# Mutating an antibody Fv against a Streptomyces excisionase family protein

An arginine-rich surface poses a particular problem for a binder. Burying its charges strips them of water, a cost that must be repaid by well-placed partners, while the nonpolar groups between them call for a close fit. The site considered here, on an excisionase family DNA binding protein from Streptomyces, spreads such chemistry across helices, strands and loops.

Target sequence: MTDPTPELWTRDDIATHLGIAPGSVRRWISRHQVPRVDFVEVAGRPMARYRAADVRTAAASAPGRGARTDRPRA

Starting Fv: VH: QVQLQQSGPELVRPGVSVKISCKGSGYTFDDDSYHWVKQSHAKSLEWIGVFNADEDFINYNQKFKGRATMTVDKSSSTAYMELARLTSEDSAIYYCARDVYDEDLKISDFYWGQGTSVTVSS VL: DIVLTQSPASLAVSLGQRATISCRASESVKYGTTNNMNWFQQKPGQPPKLLISAASHLESGVPARFIGSGSGTDFSLNIHPVEEDDTAMYFCQQSYRLLTTFGGGTKLEIK

All structures and binding outcomes described here come from computational prediction rather than measurement. Numbering is sequential along each chain. Binder residues are labelled VH or VL, mutations are always in the binder, and unlabelled residues belong to the target. Each mutant is built from, and compared with, the best design so far, called the incumbent.

## VH Glu103Gly

VH Glu103, in CDR-H3, forms salt bridges with the target's Arg11 and Arg26 and rests against Pro22, although it also lies near the like-charged Asp12. The predicted verdict on the glycine mutant is a severely impaired binder. It has no reliable placement on the target, probably because glycine leaves both arginines without this partner and makes the loop more flexible.

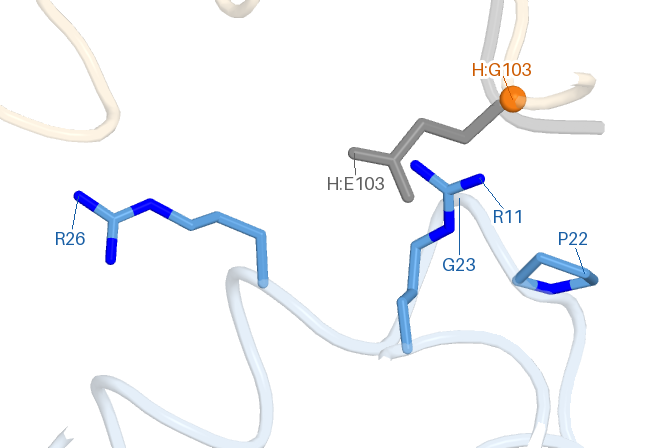
VH Glu103Gly beside Arg11, Pro22, Gly23 and Arg26, with the old side chain gray, the new one orange and target residues blue. In every panel, a dashed line is a polar contact in that particular model; a bond that most other predictions lack is treated as absent in the text.

## VH Glu55Lys + VH Tyr101Asp

VH Glu55, in CDR-H2, pairs with the same arginines, touches Phe39 and hydrogen bonds through its backbone to Arg36. VH Tyr101 lies against Arg45. If we introduce both mutations, we see much looser predicted binding, and no dependable pose. Lysine may be repelled by the arginines and the tyrosine ring may be missed, but these effects cannot be separated.

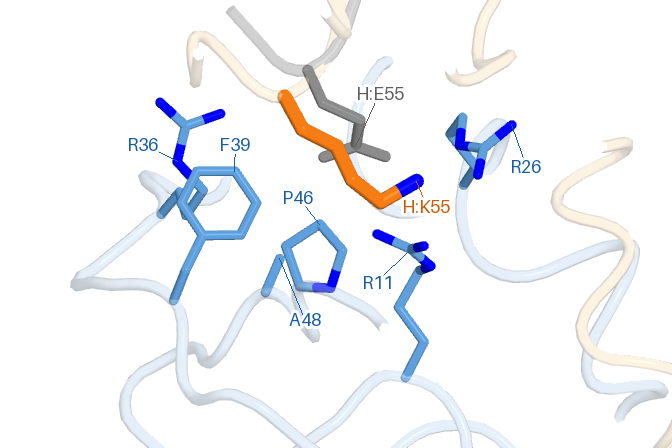
VH Glu55Lys, laid onto the earlier design's pose, near Arg11, Arg26, Arg36 and Phe39.

## VH Glu55Thr + VH Glu103Asp + VL Lys30Leu

Both glutamates engage Arg11 and Arg26, whereas VL Lys30 has no persistent target contact. According to the structural model, this combination decreases binding. VH Thr55 keeps the Arg36 and Phe39 contacts without the salt bridges, VH Asp103 retains Arg11 and Pro22, and VL Leu30 stays uninvolved. VH Asp54 picks up Arg26, apparently too little compensation for the lost charge pairing.

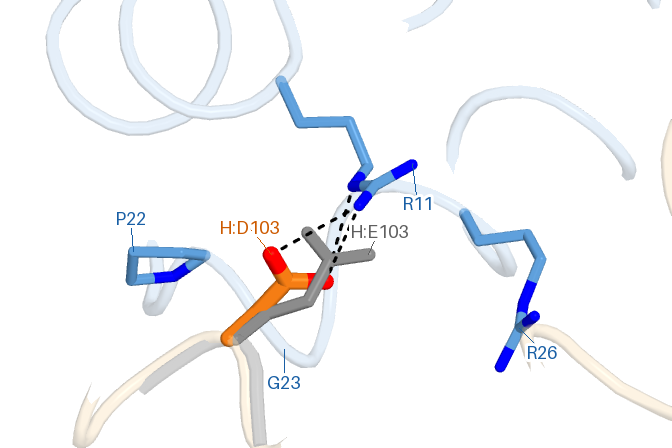
VH Glu103Asp with Arg11, Pro22, Gly23 and Arg26.

## VH Asp104Glu + VL Leu98Phe

VH Asp104 hydrogen bonds to the backbone of Gly23. VL Leu98, in CDR-L3, sits against Glu41, Gly44 and Arg45, and its backbone bonds to Glu41. The change seems to hurt predicted binding. Both replacements are larger and could disturb a close fit, but the pose is too uncertain to blame either.

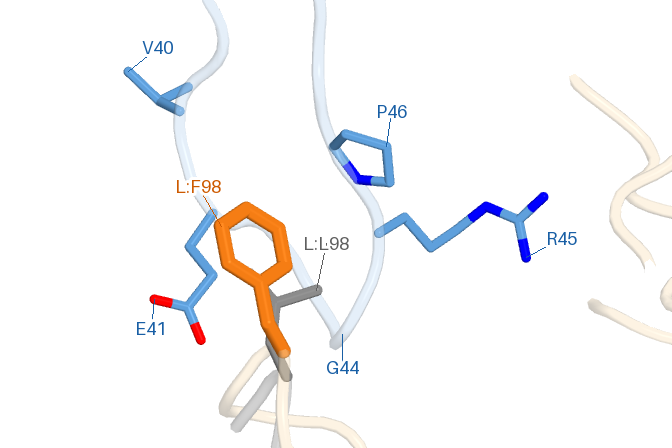
VL Leu98Phe with Glu41, Gly44, Arg45 and Pro46.

## VH Tyr101Ile + VH Ser108Leu + VL Tyr31Phe

VH Tyr101 leans on Arg45, VH Ser108 hydrogen bonds to it, and VL Tyr31 covers Val42 and Ala43. The sequence containing these mutations is predicted to bind far more loosely, with no trustworthy pose. Every substitution removes a hydroxyl, and one possibility is that Arg45 fares poorly in the greasier surroundings.

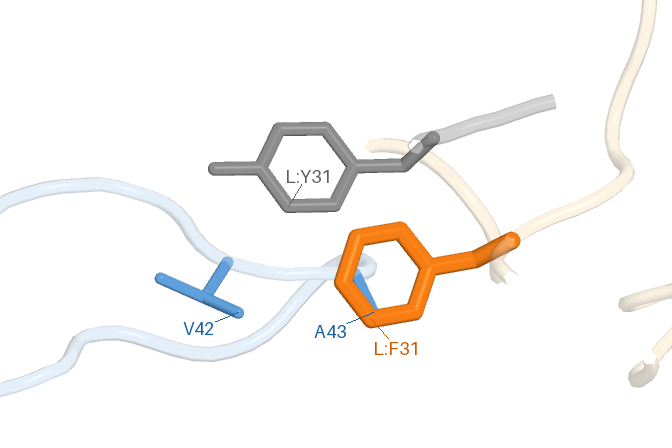
VL Tyr31Phe with Val42 and Ala43.

## VH Glu55Asp + VH Tyr101Trp + VH Asp104Glu

These conservative mutations affect VH Glu55 at the arginines and Phe39, VH Tyr101 at Arg45, and VH Asp104 at Gly23. The computed verdict is an impaired binder, again without a settled pose. Charge and aromatic character are preserved, suggesting that length or shape matters in at least one position.

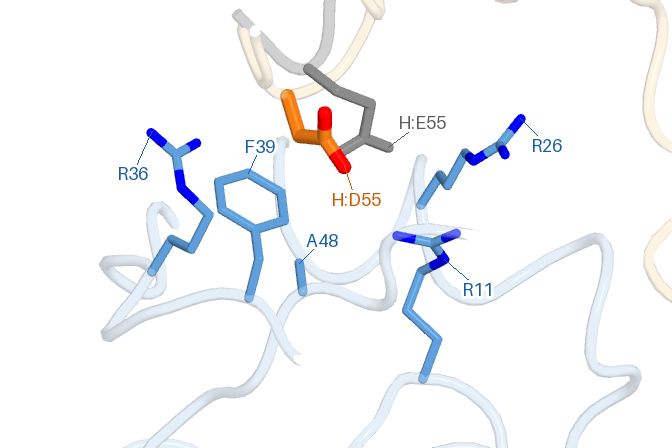
VH Glu55Asp near Arg11, Arg26, Arg36 and Phe39.

## VH Phe110Trp

VH Phe110 belongs to CDR-H3 but makes no lasting contact with the target. If we introduce tryptophan, we see tighter predicted binding, and this mutant becomes the incumbent. The new ring also stays clear of the target, so contacts do not explain the gain. It may support the loop from within the Fv.

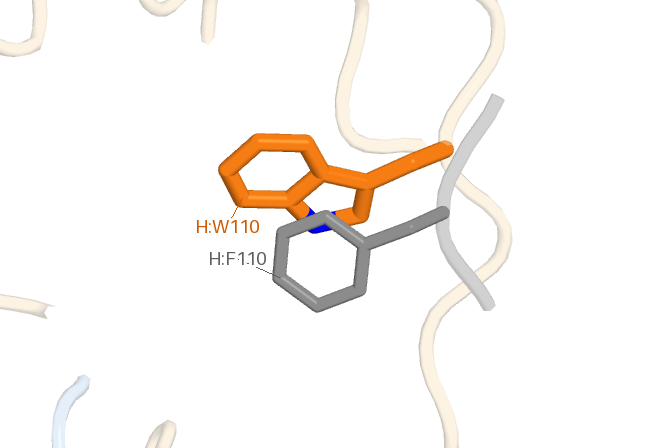
VH Phe110Trp, with no target residue close enough to be drawn.

## VH Asp54Glu + VH Glu55Thr

In the incumbent, VH Asp54 only grazes Arg26, while VH Glu55 pairs with Arg11, touches Phe39 and bonds through its backbone to Arg36. According to the structural model, the pair decreases binding. The longer VH Glu54 forms a salt bridge with Arg26, but VH Thr55 keeps only Phe39. The new bridge seemingly fails to offset the losses at Arg11 and Arg36.

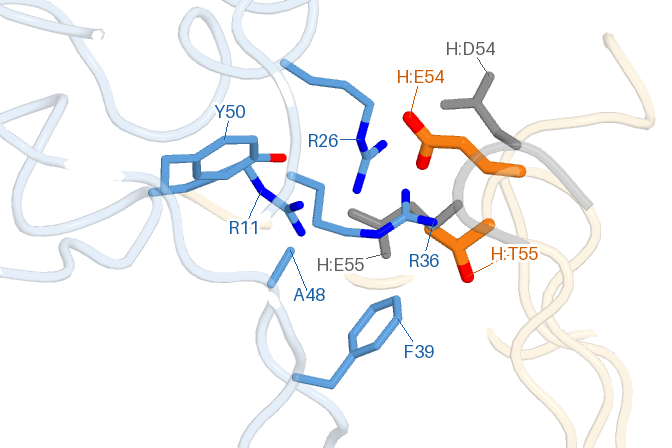
VH Asp54Glu and VH Glu55Thr near Arg11, Arg26, Arg36 and Phe39.

## VH Asp54Glu + VH Glu55Thr + VH Glu103Asp

The same CDR-H2 mutations now accompany a shortening of VH Glu103, which bridges Arg11 and Arg26 and touches Pro22 and Gly23. This change, too, seems to hurt predicted binding. VH Glu54 reaches Arg26 and VH Thr55 keeps the Arg36 bond, but VH Asp103 holds only Arg11 and Pro22. Thinner charge pairing around the arginines is a plausible cause.

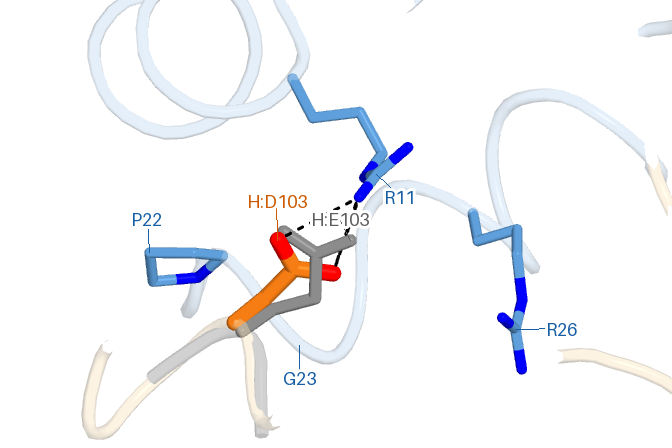
VH Glu103Asp with Arg11, Pro22, Gly23 and Arg26.

## VH Asn52Asp + VH Glu55Thr + VH Glu103Asp

VH Asn52 has no stable target contact, VH Glu55 engages Arg11, Arg36 and Phe39, and VH Glu103 spans Arg11 and Arg26. The sequence containing these mutations is predicted to bind more tightly and becomes the incumbent, with VH Trp110 retained.

VH Asp52 meets Pro46, and VH Thr55 nestles among Arg36, Phe39, Pro46 and Ala48 while keeping its backbone bond. VH Asp103 reaches both arginines. Nearby, VH Asp54 gains a salt bridge to Arg11 and a backbone bond to Arg36, and VH Tyr101 contacts Met47. CDR-H2 appears to reseat, with VH Asp54 taking over the charge pairing. The other two mutations previously occurred in weaker mutants, which points to VH Asn52Asp as an enabling partner, although it is never tested alone.

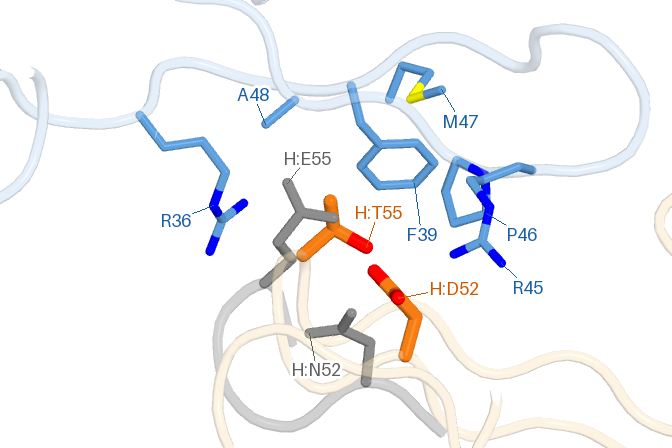
VH Asn52Asp and VH Glu55Thr near Arg36, Phe39, Pro46 and Ala48, with the old binder laid onto the new pose.

## VH Thr55Ala + VH Asp99Tyr

VH Thr55 occupies the patch around Phe39, and VH Asp99 forms a salt bridge with Arg45. The predicted verdict is a greatly impaired binder. Alanine keeps only Phe39 and Pro46, while tyrosine lies against Gly44 and Arg45 and bonds to the Ala43 backbone. Neighbouring contacts shift: VH Asp52 pairs with Arg45, VH Asp31 releases Arg26, and VH Asp54 loses Arg36. Reduced packing and the displaced salt bridge may both contribute.

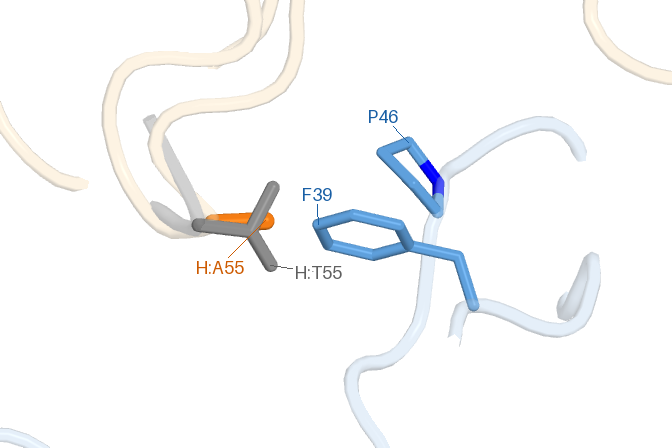
VH Thr55Ala with Phe39 and Pro46, the old binder laid onto the new pose.

## VH Thr55Asp + VL Leu98Ile

VH Thr55 contacts Arg36, Phe39, Pro46 and Ala48, and VL Leu98 lies along Glu41, Gly44, Arg45 and Pro46. If we introduce both mutations, we see far looser predicted binding. Isoleucine preserves the leucine's contacts and adds a backbone bond to Glu41. VH Asp55 gains Arg11 but leaves Pro46 and Ala48, while VH Asp54 loses Arg11 and Arg36, and VH Asp52 loses Pro46. The added acid may undo the reseated loop, though isoleucine cannot be excluded as a cause.

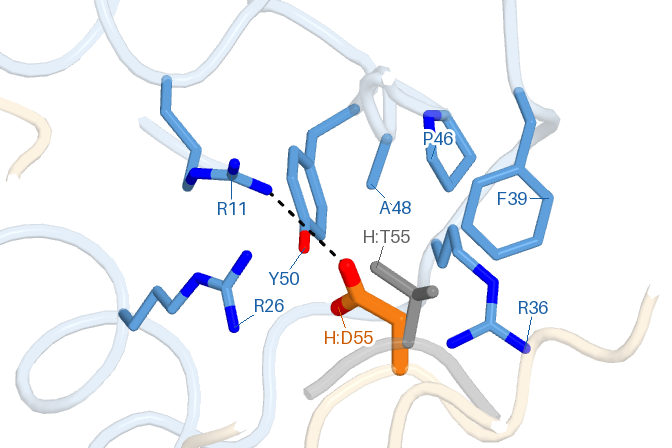
VH Thr55Asp near Arg11, Arg36, Phe39 and Pro46, with the old binder laid onto the new pose.

## VH Asp54Gln

VH Asp54 now bridges Arg11 and Arg26 and bonds through its backbone to Arg36. According to the structural model, glutamine sharply decreases binding. It merely rests against Arg26, and VH Asp52 and VH Thr55 both lose Pro46, the latter also losing Ala48. The carboxylate probably anchors the surrounding loop. Since glutamate appeared only in weaker mutants, short length may matter too.

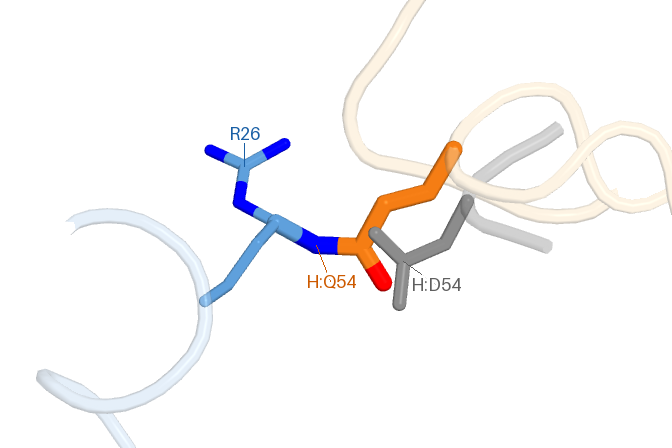
VH Asp54Gln beside Arg26, with the old binder laid onto the new pose.

## VH Asp103Tyr

VH Asp103 pairs with Arg11 and Arg26 and touches Pro22. The tyrosine seems to hurt predicted binding. Its ring contacts Arg11, Pro22 and Met47, but the salt bridges vanish and CDR-H2 loses some of its hold on Arg36, Pro46 and Ala48. Together with the glycine mutant, this suggests that the position needs negative charge, for which bulk is a poor substitute.

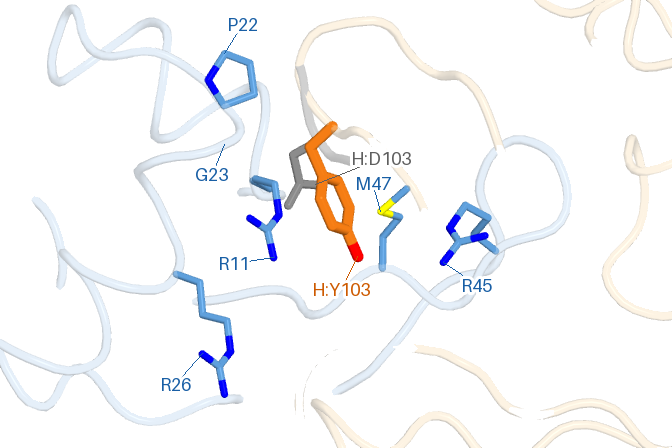
VH Asp103Tyr with Arg11, Pro22, Arg26 and Met47.

## VL Ser95Gly + VL Tyr96Val

In CDR-L3, VL Ser95 brushes Ala43 and Gly44, and VL Tyr96 shares a backbone-to-backbone hydrogen bond with Gly44. The sequence containing both mutations is predicted to bind more tightly and becomes the incumbent. The new residues make only slight contact, and the Gly44 bond is lost. However, VL Tyr31 and VL Asn36 now bond to the backbones of Glu41 and Ala43 respectively, and the VL Arg97 backbone bonds to Glu41. The smaller pair may let the target loop settle against these neighbours.

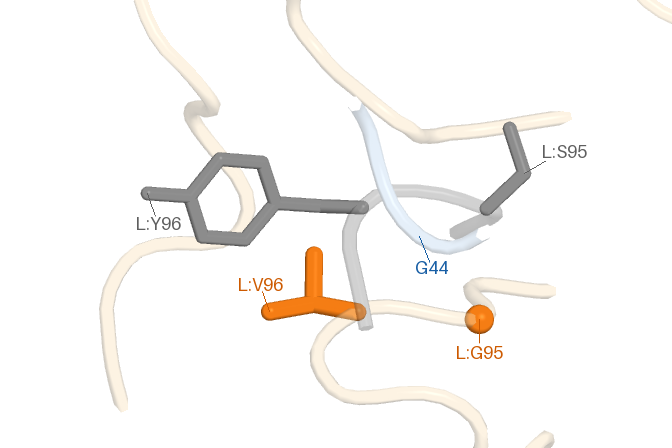
VL Ser95Gly and VL Tyr96Val beside Gly44.

## VH Ser33Ala + VH Asp52Leu + VL Leu98Ile

VH Ser33 skims Arg45, VH Asp52 touches Pro46, and VL Leu98 lines Glu41, Gly44, Arg45 and Pro46. The computed verdict is a severely impaired binder with no credible pose. Losing the aspartate could unsettle CDR-H2, but VL Leu98Ile also occurs in an earlier, much weaker mutant, so the cause remains open.

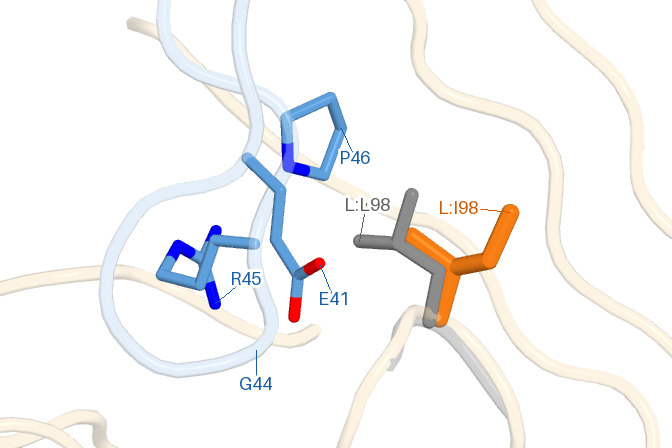
VL Leu98Ile, laid onto the earlier design's pose, with Glu41, Gly44, Arg45 and Pro46.

## VL Tyr31Ser + VL Val96Asn

VL Tyr31 bonds to the Glu41 backbone and covers Val42 and Ala43, while VL Val96 lightly touches Glu41 and Gly44. If we introduce both mutations, we see roughly steady predicted binding, and the incumbent stands. Serine keeps only Ala43, and asparagine remains peripheral. The tyrosine's contacts appear dispensable here, unless asparagine compensates in some unseen way.

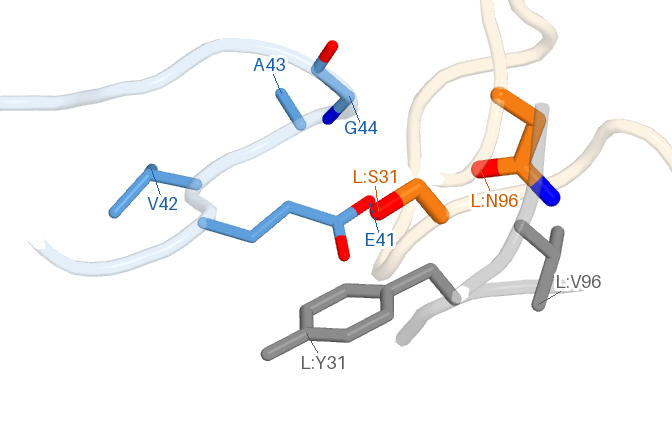
VL Tyr31Ser and VL Val96Asn with Glu41, Val42, Ala43 and Gly44.

## The resulting design and what the site favors

The best design carries VH Asn52Asp + VH Glu55Thr + VH Glu103Asp + VH Phe110Trp + VL Ser95Gly + VL Tyr96Val. It is predicted to bind far better than the starting Fv, and its interface is modelled with confidence.

Final Fv: VH: QVQLQQSGPELVRPGVSVKISCKGSGYTFDDDSYHWVKQSHAKSLEWIGVFDADTDFINYNQKFKGRATMTVDKSSSTAYMELARLTSEDSAIYYCARDVYDDDLKISDWYWGQGTSVTVSS VL: DIVLTQSPASLAVSLGQRATISCRASESVKYGTTNNMNWFQQKPGQPPKLLISAASHLESGVPARFIGSGSGTDFSLNIHPVEEDDTAMYFCQQGVRLLTTFGGGTKLEIK

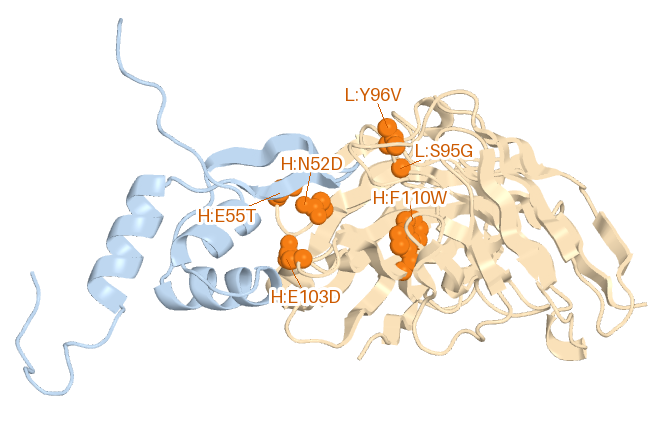
The whole final complex, with the target pale blue, the binder pale orange and the side chains that differ from the start as orange spheres.

The predictions favor acids facing Arg11 and Arg26, most clearly at VH 54 and VH 103. With aspartate at VH 52 and VH 54, they favor a compact threonine at VH 55, which joins VH Phe57 against Phe39 and Pro46. Arg45 is held by the charge of VH Asp99, the hydroxyl of VH Ser108 and the packing of VH Tyr101 and VL Leu98, although these residues are varied only in combinations.

Near the Gly44 loop, the predictions favor the smaller glycine and valine pair at VL 95 and VL 96, with some latitude at VL 31 and VL 96. Away from the target, they favor tryptophan at VH 110. They argue against neutralizing the acids at VH 54 and VH 103, stripping polar partners from Arg45, or adding a salt bridge at the expense of the surrounding loop's fit.